# Shaping a minibinder around a lone cysteine

The target, a DUF3883 domain-containing protein from an unclassified Mesorhizobium, has just one cysteine, in a loop near the end of its chain. Our 66-residue minibinder began with helices resting against that cysteine and its first strand paired with the target's backbone nearby. All structures and binding effects here are model predictions, and experiments might show otherwise.

Target: MDRDQKVGARGEEIVYRAELERVRLLGHGEPEKHVIWVSRTHPGADHDIRSIDKEGKPLWLEVKSTMGVDGRFEWPQREFEKALRERDQYILWRVYEAHTTHPIAKPFANPAGLLERCMLRVD

Starting binder: MRVEAPYEDEPPPTKEERLESLEKFKKYLEKKGYGEEGEKIYKEAKKIVEEDDDDYAAYANSFKYR

Backbone model:
Amino acid sequence: MDRDQKVGARGEEIVYRAELERVRLLGHGEPEKHVIWVSRTHPGADHDIRSIDKEGKPLWLEVKSTMGVDGRFEWPQREFEKALRERDQYILWRVYEAHTTHPIAKPFANPAGLLERCMLRVD
Amino acid sequence: MRVEAPYEDEPPPTKEERLESLEKFKKYLEKKGYGEEGEKIYKEAKKIVEEDDDDYAAYANSFKYR
């Protein structure tokens, strides 16, 4: 597995574990039934993790990881179009310093809307 | 599409930076052939950027997750 794939998988694992805890605290019971690490088994999917919000509605999580603190990432058209369709139910997770003992994970809800407001910027 | 997201403690983008991003976004939408839907997306985004002084509220909410 090349180093970029390892960094990506570690970022996805970080988010997956955090998401399990979030869903557990929501009180839904059996969080592993609601939080599905889709990209592990289906690498061509248009999202990495499926989860639920506090009302039980579906969430689609996309994880973009980096070894450092570089804010730039590639957002493939297929994923961008999913974000356009799902809006508030689509969460972009940036994982910085993914190869360290202190990674930083930051969520961006409705990243298509953030792009339209230019809070996420086209590079 | 190459995109930049803020790292912790960065100031929010200036209006000039947002407008520059918007023009690149327009070019992306045109290149990918979104047609009239792409034009509508761009026009609404331009209106938001030019008229909305609540940029900090949108920026702050980008870190909220419910």
């Amino acid at each position: 597995m090349d180093r970029d794939q390892k960094v990506g998988a570690r970022g996805e694992e970080i988010v997956y574990r955090a998401e399990l805890e979030r869903v557990r605290l929501l009180g839904h019971g059996e969080p592993e039934k609601h939080v599905i690490w889709v990209s592990r088994t289906h690498p061509g999917a248009d999202h990495d993790i499926r989860s639920i919000d506090k009302e039980g509605k579906p969430l689609w999580l996309e994880v973009k990881s980096t070894m450092g603190v570089d804010g730039r990432f590639e957002w493939p058209q297929r994923e961008f179009e999913k974000a356009l369709r799902e809006r508030d139910q689509y969460i972009l997770w940036r994982v910085y310093e993914a190869h360290t003992t202190h990674p930083i994970a930051k969520p961006f809800a409705n990243p298509a809307g953030l792009l339209e407001r230019c809070m996420l910027r086209v590079d | 599409m190459r995109v930049e997201a803020p790292y912790e403690d960065e100031p929010p983008p200036t209006k000039e930076e947002r407008l520059e991003s918007l023009e690149k976004f327009k070019k992306y939408l045109e290149k990918k052939g979104y047609g009239e839907e792409g034009e509508k997306i761009y026009k609404e985004a331009k209106k938001i950027v030019e008229e909305d002084d609540d940029d900090y509220a949108a920026y702050a909410n980008s870190f909220k997750y419910r």

Every substitution was made in the binder and judged against the working design, the best one so far.

## 1. F63Q

F63Q was computed to be essentially neutral and was not kept. In the binder's third helix, Phe63 had packed against target Phe108, whereas glutamine hydrogen-bonded to the backbone of target Pro107. One kind of contact may have compensated for the other.

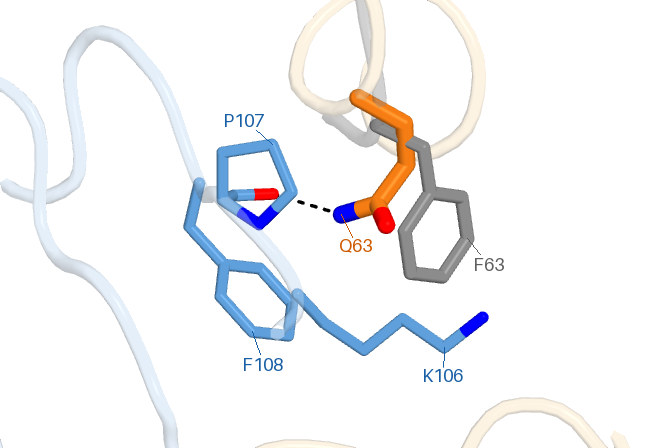
F63Q, with the old side chain in gray, the new one in orange, and target Lys106, Pro107 and Phe108 in blue. Here and below, any dashes link polar atoms that lie close in one sampled model; only those that persist from model to model count as bonds in the text.

## 2. S21T

In the first helix, S21T made no appreciable computed difference, so serine stayed. Both residues lay against target Cys118 and Arg121. Threonine, with its extra methyl group, packed on target Val122 but lacked serine's hydrogen bond to that residue's backbone, apparently an even trade.

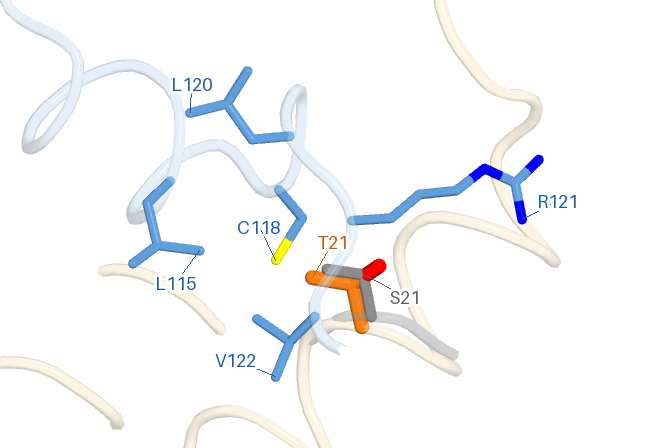
S21T near target Cys118, Arg121 and Val122.

## 3. A5T + R18S + F63R

Together, A5T + R18S + F63R were computed to be unfavorable. Thr5, just past the binder's strand, added hydrogen bonds to target Arg94 and Tyr96. But Ser18 lost arginine's hold on target Met119 and the Arg117 backbone, and Arg63 found no lasting partner. Those losses may have outweighed the gains.

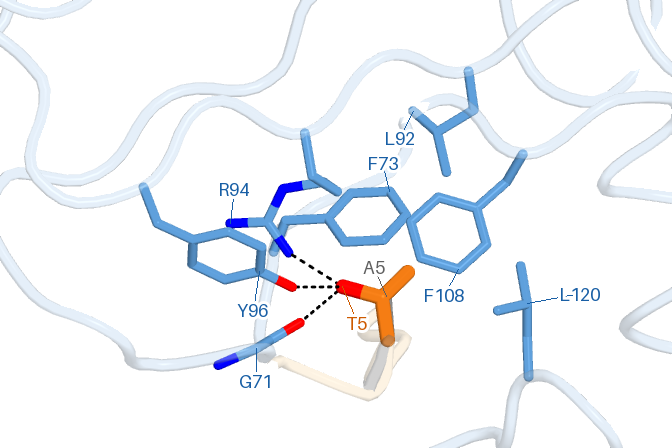
A5T among target Phe73, Arg94, Tyr96 and Phe108.

## 4. R2N + E17W + K32H

The combination R2N + E17W + K32H was computed to be unfavorable. Asn2 preserved the strand's backbone pairing with target Asp123 but, being uncharged, lost the salt bridge to it. In the first helix, Trp17 gained packing on target Arg121, while His32 touched target Gln77 as lysine had. The missing charge is one possible explanation.

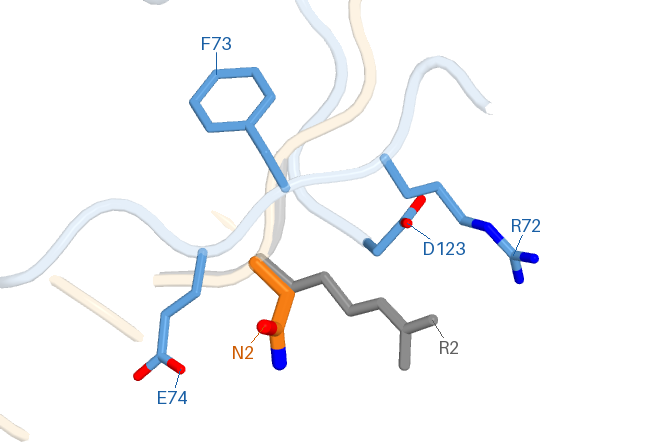
R2N beside target Arg72, Glu74 and Asp123.

## 5. Y34V + A58L

For Y34V + A58L, the computed effect was unfavorable. From a binder loop, Tyr34 had hydrogen-bonded to target Gln77 and Glu81 and packed on Phe80. Valine, short and without a hydroxyl, maintained none of this. Leu58 gained contact with target Arg117, evidently too little to compensate.

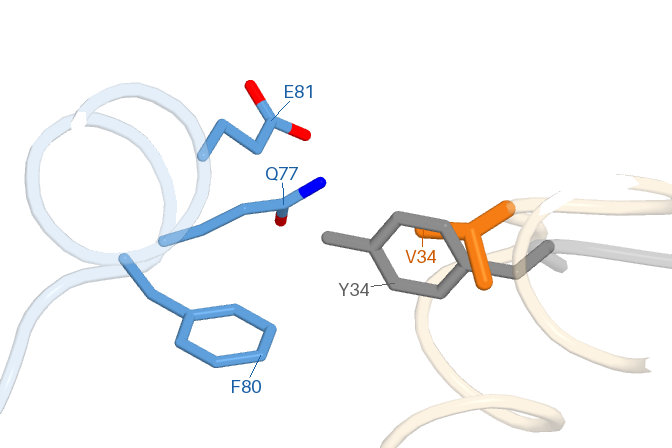
Y34V facing target Gln77, Phe80 and Glu81.

## 6. E4R + P6A + L22F

E4R + P6A + L22F was computed to be an unfavorable set. Reversing the charge at binder position 4 turned a salt bridge with target Arg121 into a likely repulsion. Ala6 only grazed target Tyr96 and Phe108, which proline had engaged, and Phe22 largely lost leucine's contact with target Cys118. Any of these could have contributed.

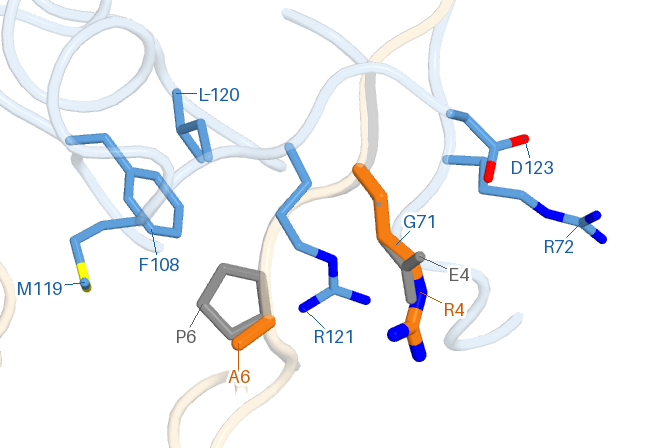
E4R and P6A near target Arg72, Phe108 and Arg121.

## 7. V3Y + Y7L + F25W

V3Y + Y7L + F25W was computed to be strongly unfavorable. The model could not place this binder reliably, leaving no new contacts to interpret. Binder Val3 had packed on target Phe73 and Trp75, Tyr7 on Val69, Tyr96 and Ile104, and Phe25 on Phe80, Leu115 and Val122. Enlarging positions 3 and 25 together may have overcrowded the hydrophobic surface.

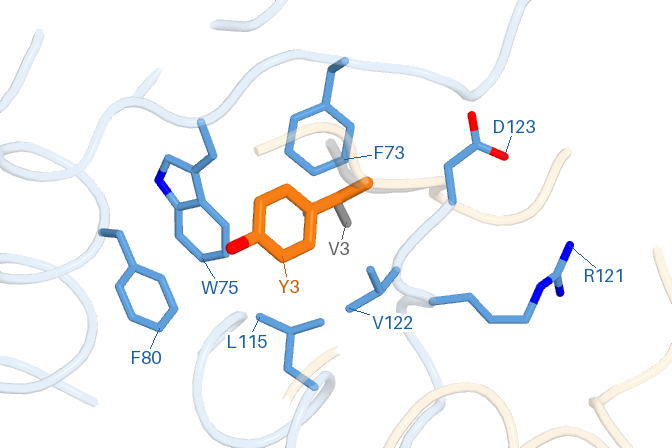
V3Y with target Phe73, Trp75 and Val122, in an uncertain pose.

## 8. E4V + L22A + F25V

With E4V + L22A + F25V, the computed change was heavily unfavorable. Val4 kept the backbone pairing with target Arg121 but lost the salt bridge. Ala22 no longer held target Cys118, and Val25 retained only Leu115 of phenylalanine's target partners. Shrinking both helix residues probably left the interface underpacked.

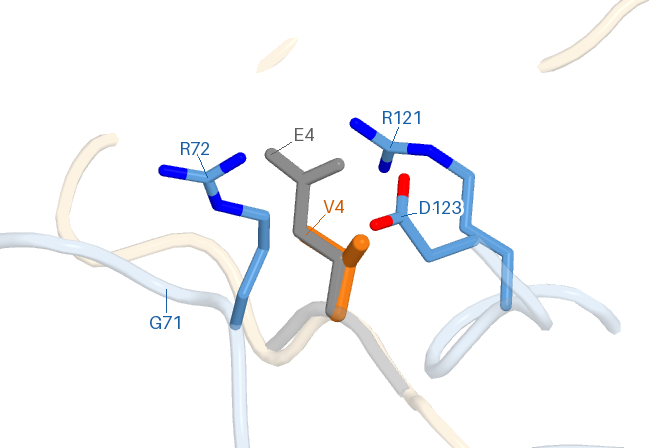
E4V near target Gly71, Arg121 and Asp123.

## 9. M1F + R2E + S62N

The variant M1F + R2E + S62N was computed to be very unfavorable. Phe1 retained methionine's contacts and added packing on target Trp75, while Asn62 touched target Leu114 just as serine had. The clearest liability was Glu2, which put a negative charge beside target Asp123 in place of a salt bridge, though its effect was not isolated.

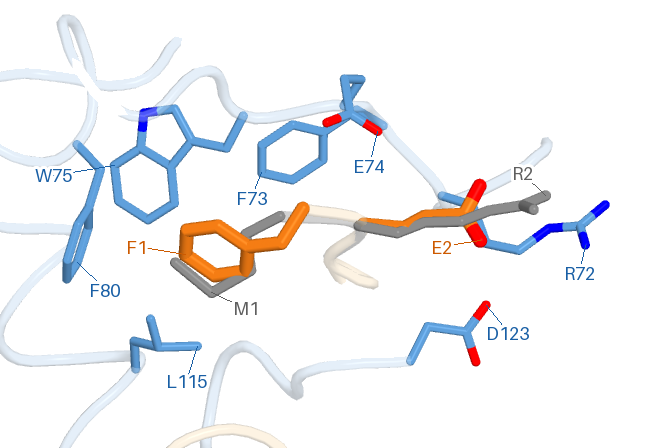
M1F and R2E among target Trp75, Phe80 and Asp123.

## 10. Y7L + R18L + K64I

Combining Y7L + R18L + K64I was computed to be unfavorable. The binder shifted on the target, which complicates interpretation. Leu7 lost tyrosine's packing on target Ile104 and hydrogen bond to Glu97, and Ile64 remained peripheral. Leu18, like serine earlier, kept target Cys118 but lost Met119 and the Arg117 backbone, suggesting that arginine's long reach and polar tip were useful.

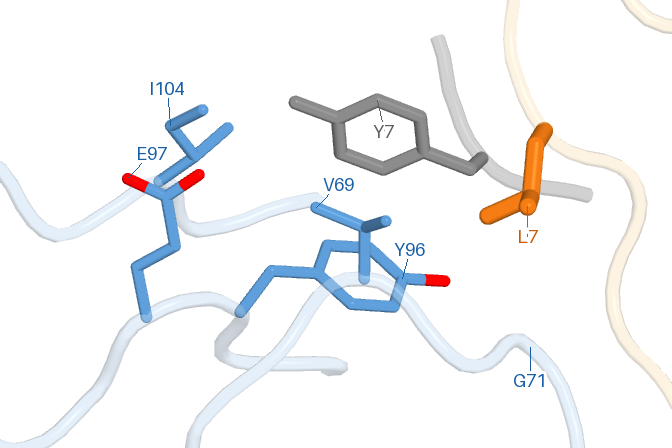
Y7L near target Val69, Tyr96, Glu97 and Ile104.

## 11. E8P

On its own, E8P was computed to be favorable, and it entered the working design. Glu8, in the loop after the binder's strand, had only brushed the target, whereas proline packed against target Tyr96 and Lys106. Proline also restricts the backbone, so it may have steadied the loop. Elsewhere, binder Asp55 gained a salt bridge with target Arg117.

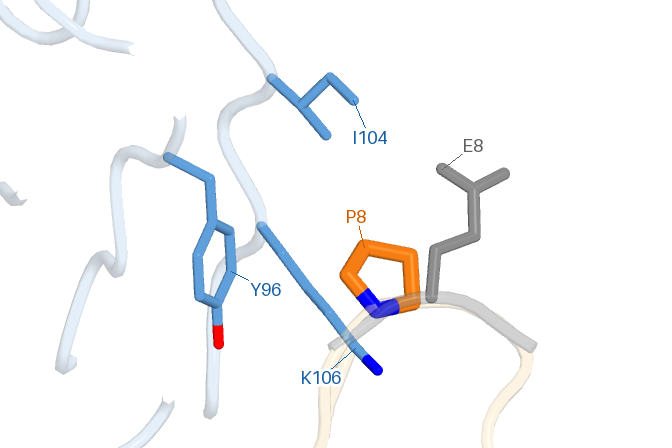
E8P beside target Tyr96, Ile104 and Lys106.

## 12. S21T + E44K + Y59F

Added next, S21T + E44K + Y59F were computed to be favorable, and all were carried forward. In the second helix, Lys44 formed a salt bridge with target Glu116, despite the nearby positive charge of target Arg87; glutamate had made no stable contact. Phe59 kept packing on target Met119 but lost tyrosine's hydrogen bond to Lys106. Thr21 repeated its earlier trade at target Val122. Since S21T alone had been neutral, the new salt bridge is a plausible, unproven source of the gain.

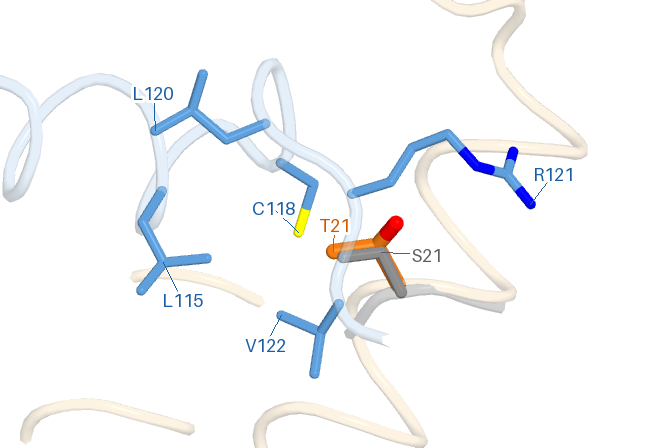
S21T among target Cys118, Arg121 and Val122.

## 13. Y7V + D55S

The pair Y7V + D55S was computed to be favorable and joined the working design. Val7 kept contact with target Val69 and Tyr96 and added Asp70. Ser55 replaced a salt bridge to target Arg117 with a hydrogen bond and also packed on Met119. Meanwhile, binder Asp54 took over the salt bridge, and binder Arg2 formed one with target Glu74. The smaller side chains may have let their neighbors settle, but neither was tested alone.

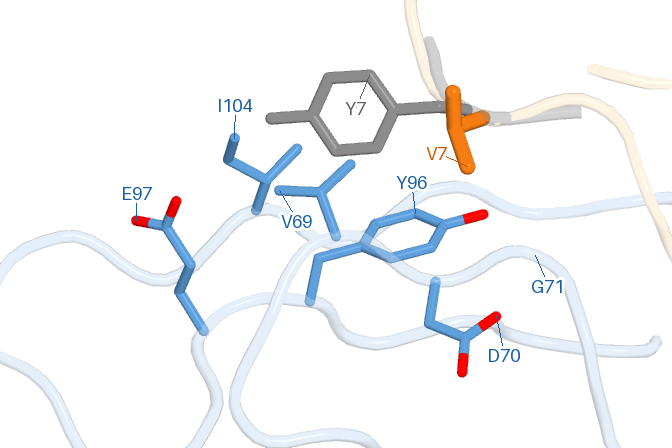
Y7V near target Val69, Asp70 and Tyr96.

## 14. A5F + L22V + R66E

A5F + L22V + R66E was computed to be unfavorable. Phe5 reached a broad target patch including Phe73, Leu92, Pro111 and Leu120, Val22 still touched target Cys118, and terminal Glu66 gained a salt bridge with target Lys54. These contacts do not explain the result, although binder Arg2 did lose its bridge to target Glu74.

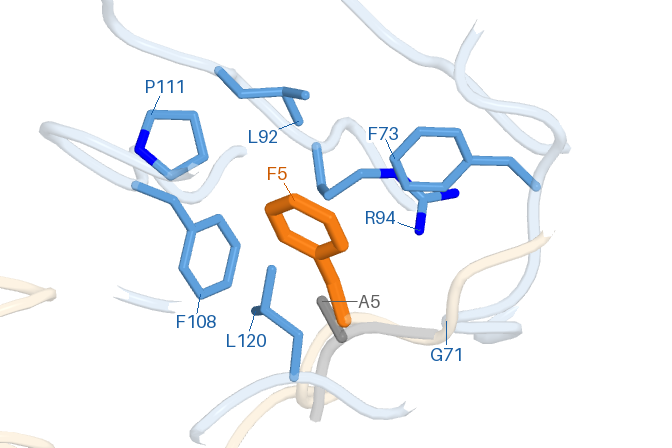
A5F among target Phe73, Leu92, Phe108, Pro111 and Leu120.

## 15. Y65W

Near the binder's tail, the single substitution Y65W was computed to be unfavorable. Tyr65 had nestled among target Arg22, Leu59, Ile91 and Pro107, hydrogen-bonding to Glu19 and Trp93. Tryptophan left that pocket altogether and lay against target Val69, Tyr96 and Ile104. Larger and lacking the hydroxyl, it presumably suited neither the pocket's shape nor its polar partners.

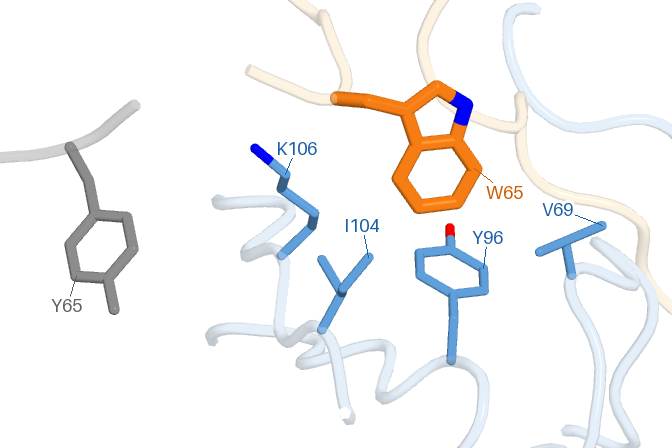
Y65W near target Val69, Tyr96 and Ile104, with the old binder overlaid on the new pose.

## 16. V3W + V7F + I48D

For V3W + V7F + I48D, the computed outcome was sharply unfavorable. Trp3 exchanged contact with target Leu120 for Leu115 and Val122, and binder Met1 lost its hydrogen bonds to target Glu74 and Trp75. As with tyrosine earlier, bulk at position 3 may have disturbed the strand. Phe7 also traded target Asp70 for Ile104, and Asp48 lost most of isoleucine's packing on target Arg117.

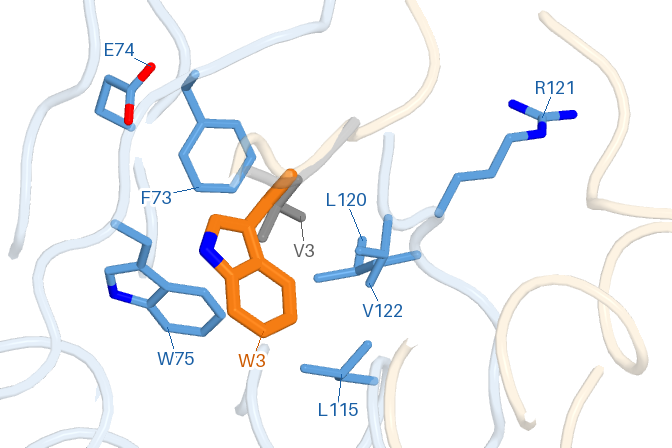
V3W among target Phe73, Trp75, Leu115 and Val122.

## What the predictions favor

The best design was variant 13, carrying Y7V + E8P + S21T + E44K + D55S + Y59F. It was computed to be far more favorable than the start, with a confidently modelled interface.

Final binder: MRVEAPVPDEPPPTKEERLETLEKFKKYLEKKGYGEEGEKIYKKAKKIVEEDDDSYAAFANSFKYR

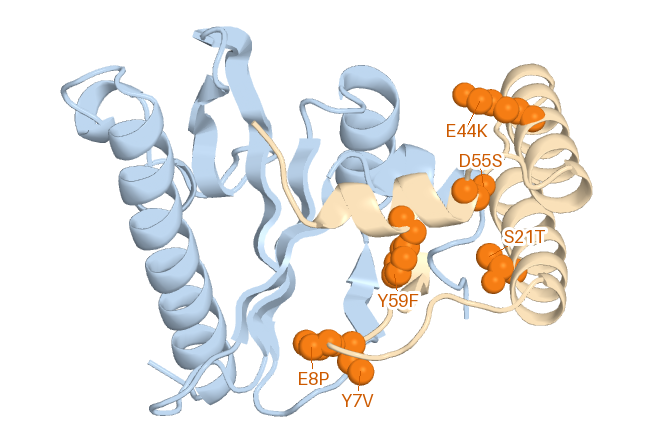
The final complex, with the target in pale blue, the binder in pale orange, and side chains that differ from the start as orange spheres.

The predictions favor a binder strand, residues 1 to 4, paired with the target's backbone around Phe73 and Arg121. Its side chains should be compact and hydrophobic at position 3, positive at 2 near target Glu74 and Asp123, and preferably acidic at 4 near target Arg121. Valine at 7 and proline at 8 suit the surface around target Tyr96.

Around target Cys118, the favored binder residues are Arg18, Leu22 and serine or threonine at 21, with Phe25 covering target Phe80 and Leu115. Binder Lys44 complements target Glu116, while Asp54 and Ser55 serve target Arg117. Tyrosines at binder positions 34 and 65 supply both packing and hydrogen bonds.

The predictions argue against large aromatics at position 3, charge reversals at 2 or 4, small residues at 25 or 34, and tryptophan at 65. Only the last was tested alone, so the other warnings remain inferences from combined substitutions.